A minibinder on a helical surface of asparaginase

The binder covered a largely hydrophobic patch of asparaginase, formed by two helical stretches and the loops beside them. Aliphatic and aromatic side chains lined the middle of the patch, while exposed backbone groups and a few polar and charged side chains lay around it.

The target had this sequence: MKIHILTTGGTIDKIYFDQLSEYQVGEPQIGEVLREVHVAIEWEIESILRKDSLELTDEDRAMIRRSVEATSCDRVLVTHGTDTMCETGRLLCGIEGKTIVLTGSLAPAMFKTSDAIFNIGFALACVQILPPGVYIAMNGRVFDPRRSRKNRAANIFEETSGEPDRGAPDRA

The starting design was this 66-residue minibinder: NKPATDEEIEEAADRLNEIFEKYGAIEVPSKEKLMEELRENKKDEGKEALDNLLDDVEGIYKKAMQ

Modelled complex:
Amino acid sequence: MKIHILTTGGTIDKIYFDQLSEYQVGEPQIGEVLREVHVAIEWEIESILRKDSLELTDEDRAMIRRSVEATSCDRVLVTHGTDTMCETGRLLCGIEGKTIVLTGSLAPAMFKTSDAIFNIGFALACVQILPPGVYIAMNGRVFDPRRSRKNRAANIFEETSGEPDRGAPDRA
Amino acid sequence: NKPATDEEIEEAADRLNEIFEKYGAIEVPSKEKLMEELRENKKDEGKEALDNLLDDVEGIYKKAMQ
């Protein structure tokens, strides 16, 4: 099993630039983590965007979909900003034969209290064990992007009253 | 490669749940949920694949705590 990792930016990749005195989206943090740990699972990384998810355009989301379709891997992990992650996840629905897991973080990875490292480990497990489909793996929960939203006021992901897929159980 | 046994699946789910509880921030999947997913989607890869998954996840979390 080989995992294709697509990175698009978001808070998970924000780092402090001393010369600019500000946080900006930098190099993909997931690649540094997996490399440093020498994980046994085979993986590859493609950095296709470095944007906050509120900055993503329809063309950017189409690019993400094309990259997911083009990889020969059937296990795809997408790192993405949380604010519009459900929108991208819905666009990826309908891609056949692939387990696609989106993750990110609510706080920058450099913060000691950040959820980023937990989400990286959780998503790495989910992408290996979940059946074909599109999933959001955040903070110990797995969400269907068609029936979920980010509650920005509460800074959490939550299920909505959306209709489940016809003929499919709510589990993935 | 032989499928993991039901006992090996339960042990892997226990360990994965313990890893998530030790390093988790907000919520952790139940042991029962982890057993379901591991049995359906990882069992046929055998015990070594289960151990590698668990070691990879735990390794990520241990490095972050240094």

All structures and binding effects were predictions, obtained by scoring modelled interfaces, and none was measured.

The binder's third helix laid L53, D56, V57, I60, Y61 and A64 across the patch. Its first helix contributed F20, the following loop reached the target's N139 and R141, and its second helix ran past the target's Q128 to L130. Each variant was made from, and compared with, the best design so far, here called the baseline.

The first mutation was N41L, in the second helix, where the asparagine lay against the target's I129 and hydrogen-bonded to its backbone. Computed binding went down sharply, and the binder could not be placed reliably. Leucine is similar in size but has no side-chain amide, so loss of the hydrogen bond was a likely cause.

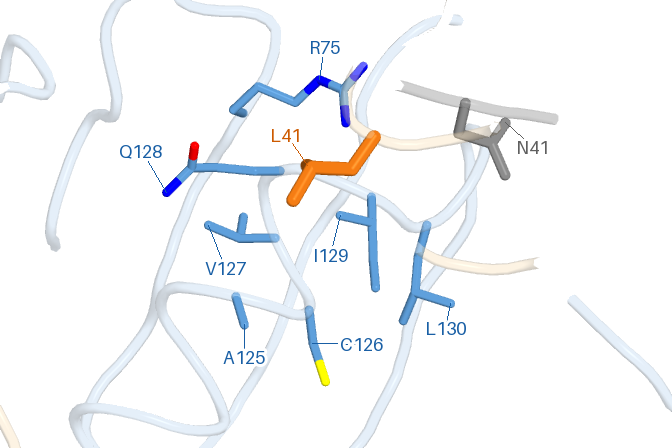
N41L laid onto the baseline pose, with the old side chain gray, the new one orange, and target residues including Q128, I129 and L130 blue. In every panel, a dashed line is a polar contact in that particular model; the text follows the consensus of the predictions, so the two can differ.

The next variant combined I26L in the loop with L53Q in the third helix. I26 had touched the target's N139, and L53 its A125. The pair was strongly disfavored by the calculation and gave no dependable complex. A polar glutamine may have suited the nonpolar surface at A125 poorly, but the two effects could not be separated.

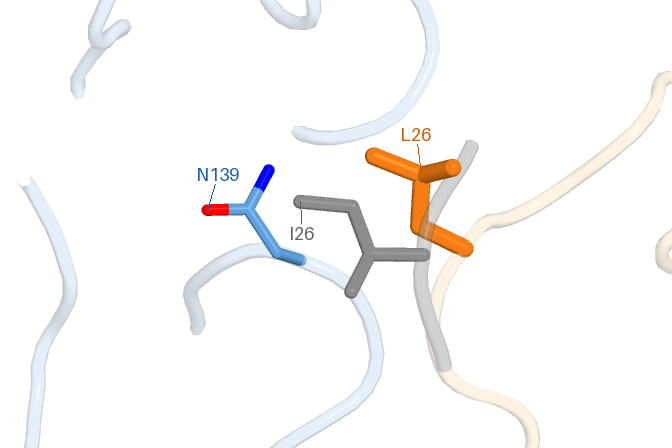
I26L beside the target's N139, with the variant laid onto the baseline pose.

F20I replaced the first-helix ring that rested on the target's F118 and F122. This variant was far less likely to bind, by the model, and its position on the target was uncertain. Isoleucine is also hydrophobic, but its shorter, branched side chain probably could not reproduce the broad contact among aromatic rings.

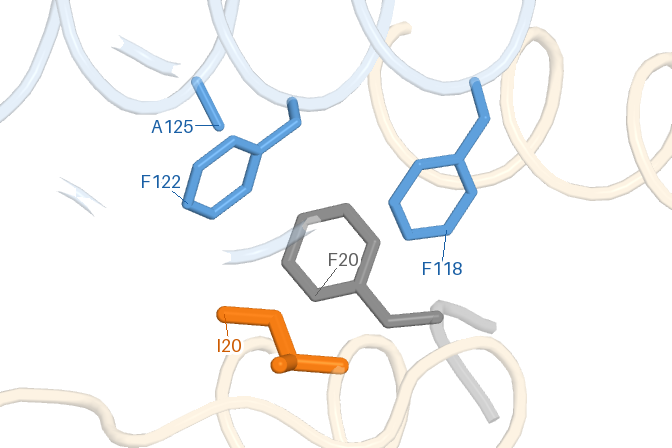
F20I with the target's F118, F122 and A125.

N41F and D56E together altered two residues that bonded to the target's backbone: N41 at I129, and D56 at A40 and I41. D56 also lay against the target's V39 and A40. The modelled interface deteriorated severely, leaving no credible arrangement. Phenylalanine cannot replace the amide's bond, and glutamate carries its carboxylate one carbon farther out, so either mutation could have been responsible.

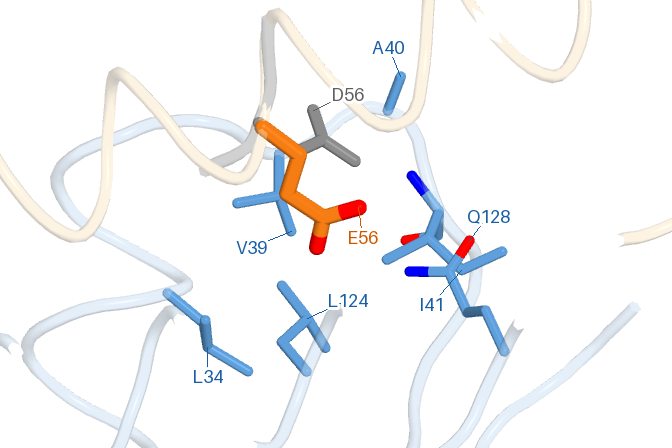
D56E superposed on the baseline pose, near the target's V39, A40 and I41.

I60Q changed a third-helix residue that sat among the target's V33, L34, V37 and V39. The variant was far inferior by the score, and no binding mode emerged clearly. Burying an amide among aliphatic side chains probably cost its hydrogen bonds to water without offering replacements.

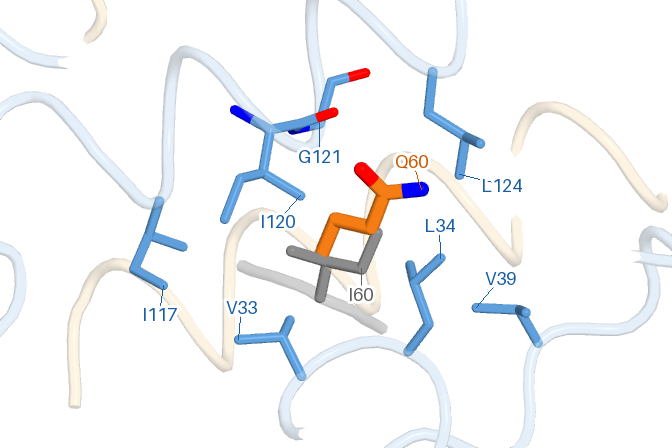
I60Q laid onto the baseline pose, among the target's V33, L34, V39 and I117.

N41W put tryptophan in place of the asparagine bonded to the backbone of the target's I129. Computed binding fell steeply, and the new contacts could not be determined. Tryptophan can donate a hydrogen bond, but its bulky ring presumably could not bring the donor to where the small amide had been.

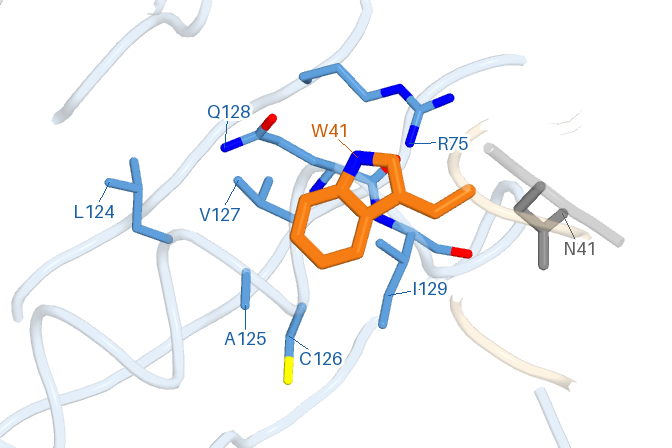
N41W overlaid on the baseline pose, with the target's R75 and L124 to I129.

Y23L altered a first-helix tyrosine that only grazed the target's F118. The calculation disfavored it. The leucine made fuller contact with F118, the binder's I60 and K63 reached the target's I117, and K63 also met its V33. However, the binder's P29, E37 and V57 lost the target's F122, L130 and G121, respectively. A closer local fit seemed to have come with a shift that loosened other parts of the interface.

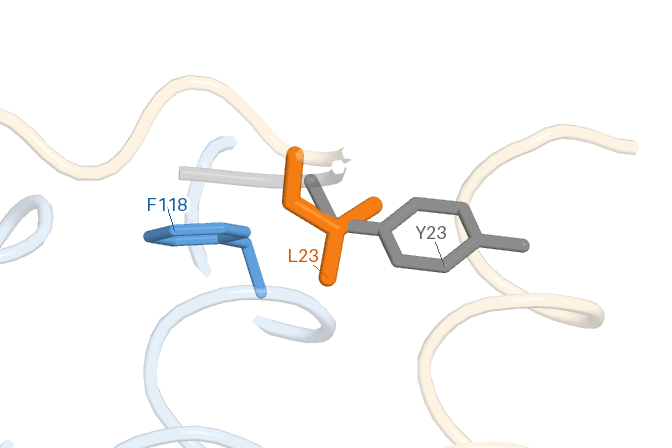
Y23L beside the target's F118, with the baseline binder laid onto the variant's pose.

F20V was paired with N41I, replacing both the ring on the target's F118 and F122 and the amide at its I129. By the model, this design was much less likely to bind, and it had no trustworthy placement. Lost aromatic contact and a lost hydrogen bond were both plausible causes, as was the weak helix preference of a branched residue such as valine.

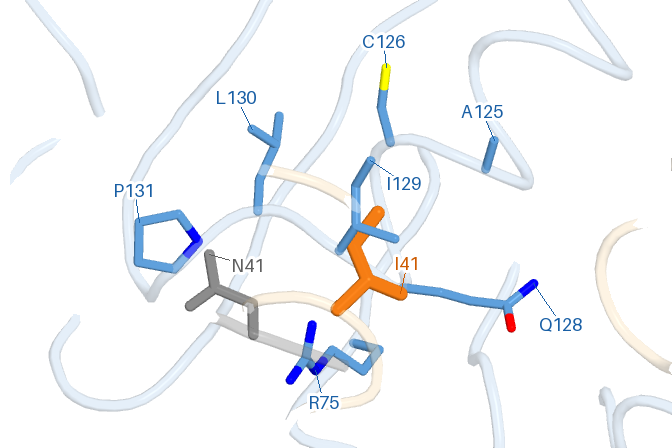
N41I laid onto the baseline pose, near the target's Q128 to P131.

F20Y and N41E changed the same partners of the target's phenylalanines and I129 backbone. The modelled interface deteriorated greatly, and the binder's orientation was unresolved. Tyrosine kept the ring but brought a hydroxyl to a nonpolar site, while charged glutamate cannot donate a hydrogen bond as asparagine does. Either difference might have mattered.

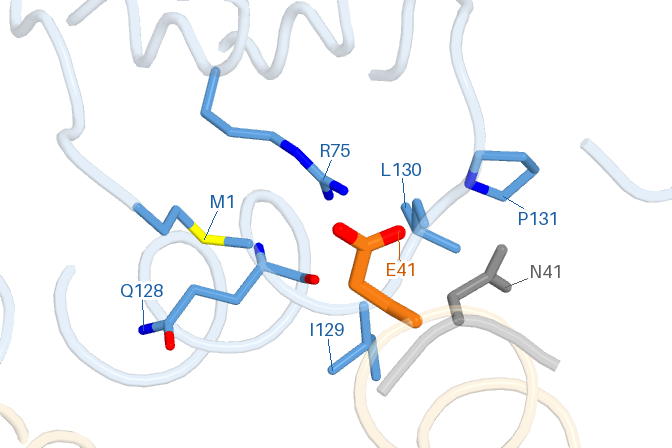
N41E superposed on the baseline pose, with the target's M1, R75 and Q128 to P131.

I60L exchanged the isoleucine among the target's V33, L34, V37 and V39 for its isomer. Computed binding went down. Leucine kept L34 and V37 but traded V33 and V39 for the target's I117 and G121, and the binder's P29, E37 and V57 lost the same contacts as with Y23L. The site apparently distinguished side-chain shape as well as hydrophobicity.

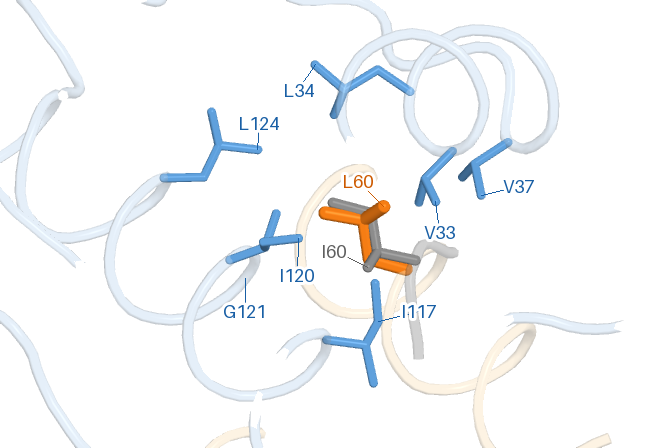
I60L with the target's V33, L34, V37, I117 and G121.

I60M placed methionine at the same position, where isoleucine had filled the target's aliphatic cluster. It was heavily disfavored by the calculation, which settled on no reliable complex. A long, flexible chain probably filled the hollow less well than compact isoleucine, consistent with the glutamine and leucine results.

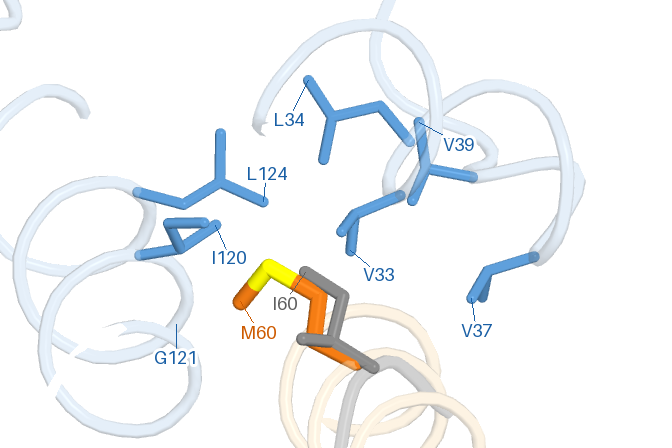
I60M laid onto the baseline pose, among the target's V33, L34, V37 and V39.

I26S put a small polar residue in the binder's loop, where isoleucine had leaned on the target's N139. The modelled interface improved greatly, and this variant replaced the starting design as the baseline. Serine made no persistent contact with the target, so the contacts did not explain the gain. It may have eased the loop's conformation or removed an awkward hydrophobic group from beside a polar residue.

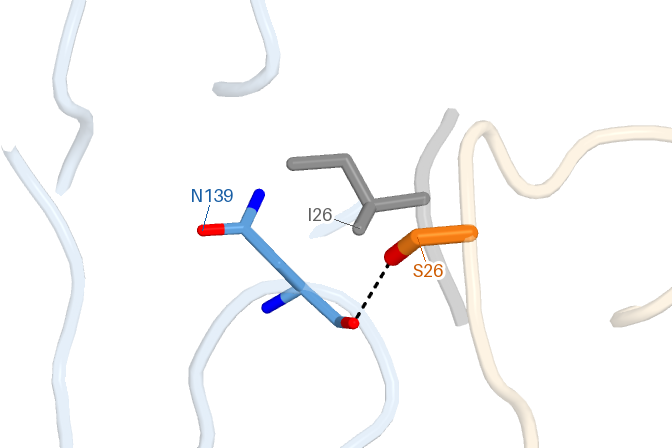
I26S with the target's N139.

On the baseline carrying S26, D56Y replaced the aspartate that touched the target's V39 and bonded to the backbone of A40 and I41. The variant was far inferior by the score and could not be positioned with confidence. A short carboxylate is well suited to accepting hydrogen bonds from exposed backbone amides, an arrangement that a large phenol probably could not imitate.

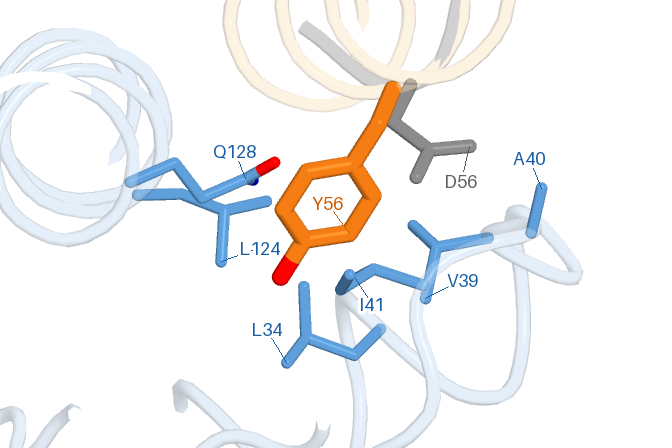
D56Y overlaid on the baseline pose, near the target's V39, A40 and I41.

E37I and G59A came together. In the second helix, E37 had lain against the target's I129 and L130, and in the third, G59 had just brushed the target's V37. Computed binding went up, and both mutations joined S26 in the baseline. I37 kept the same partners, A59 still made only light contact, and the binder's K63 no longer rested against the target's E36. Isoleucine plausibly matched its nonpolar neighbors better than glutamate, and alanine may have steadied the helix, but neither was tested alone.

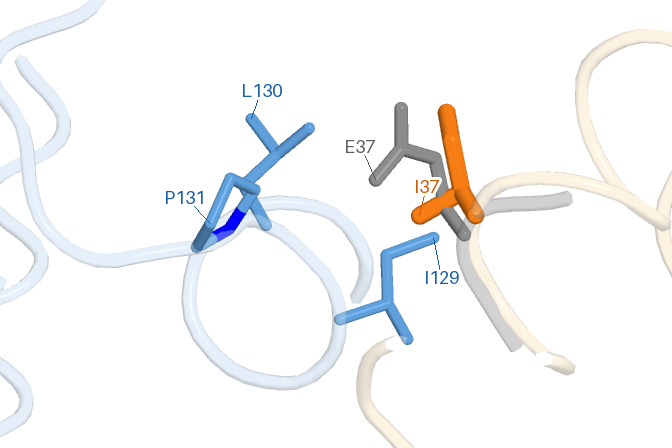
E37I with the target's I129, L130 and P131.

K33Y, at a second-helix position with no lasting target contact, was combined with D56V, at the aspartate bonded to the target's A40 and I41. The model made this design far less likely to bind. Y33 only skimmed the target's L130 and V142, while V56 touched its V39 and I41 without the backbone bonds. Among other shifts, the binder's N41 lost its bond to I129, K42 switched to the backbone of the target's Q128, and I60 left the target's V37. Removing the carboxylate was a plausible cause, although a contribution from Y33 could not be excluded.

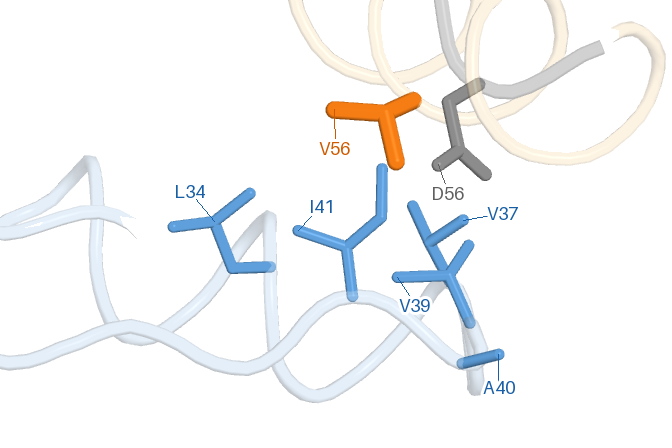
D56V with the target's L34, V37, V39, A40 and I41.

L53S and A64I both lay in the third helix. In this baseline, L53 touched the target's A125 and Q128, and A64 its I117. Computed binding dropped a long way, and the geometry of the complex was uncertain. Serine may have left a gap, or isoleucine may have crowded a close approach between the helices.

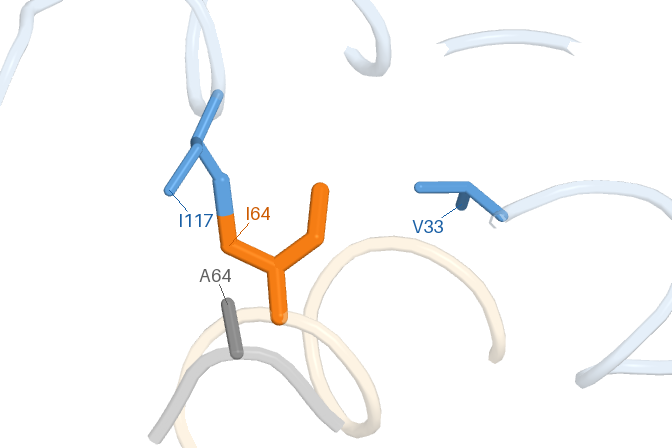
A64I with the target's V33 and I117.

L53M and D56N changed the leucine on the target's A125 and Q128 and the aspartate bonded to its A40 and I41. The pair was strongly disfavored by the calculation. M53 moved from A125 to the target's I129 while keeping Q128, and N56 bonded to A40 but not I41. The binder's K63 regained the target's E36, but K42, N52 and I60 lost their contacts with the target's Q128, A40 and V33, respectively. An amide probably replaced the carboxylate only in part, though methionine may have shared the blame.

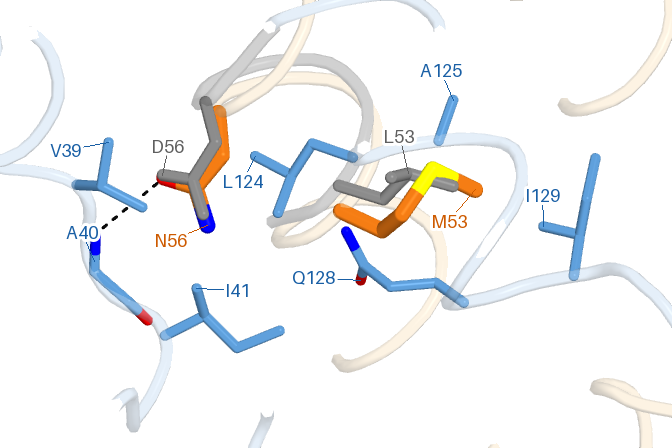
D56N and L53M with the target's V39 to I41, A125, Q128 and I129.

The best design overall carried I26S, E37I and G59A. It was far superior to the starting design by the score, and its interface was predicted with confidence.

Its sequence was: NKPATDEEIEEAADRLNEIFEKYGASEVPSKEKLMEILRENKKDEGKEALDNLLDDVEAIYKKAMQ

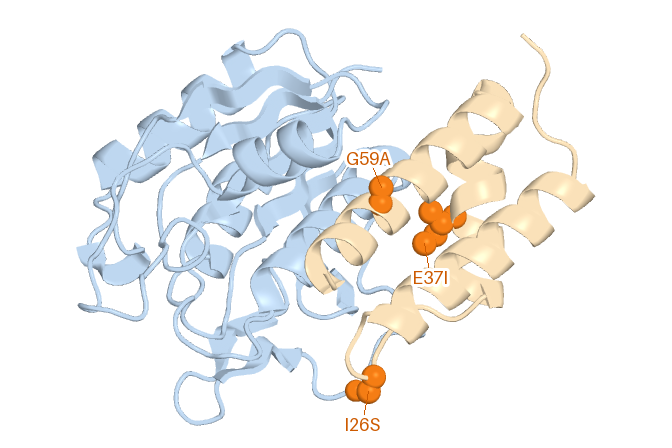
The whole final complex, with the target pale blue, the binder pale orange, and the side chains that differ from the start as orange spheres.

The predictions favored a closely fitted hydrophobic center flanked by short polar side chains bonded to the target's backbone. At the center, they preferred phenylalanine at binder position 20, against the target's F118 and F122, and isoleucine at 60, in the cluster from V33 to V39, where even leucine fell short. On the flanks, they preferred asparagine at 41 for the target's I129 and aspartate at 56 for its A40 and I41. The binder's L53 and A64 appeared worth keeping, although they were only ever changed alongside another mutation. Its Y61, lying on the target's I117, F118 and G121, and its E27, in a salt bridge with R141, also belonged to the interface but were never varied.

The calculation further favored a small polar serine at loop position 26, tyrosine over leucine at 23, and isoleucine at 37 together with alanine at 59. It weighed against removing the ring at 20, putting a polar or differently shaped residue at 60, and exchanging the backbone-binding side chains at 41 and 56 for hydrophobic bulk.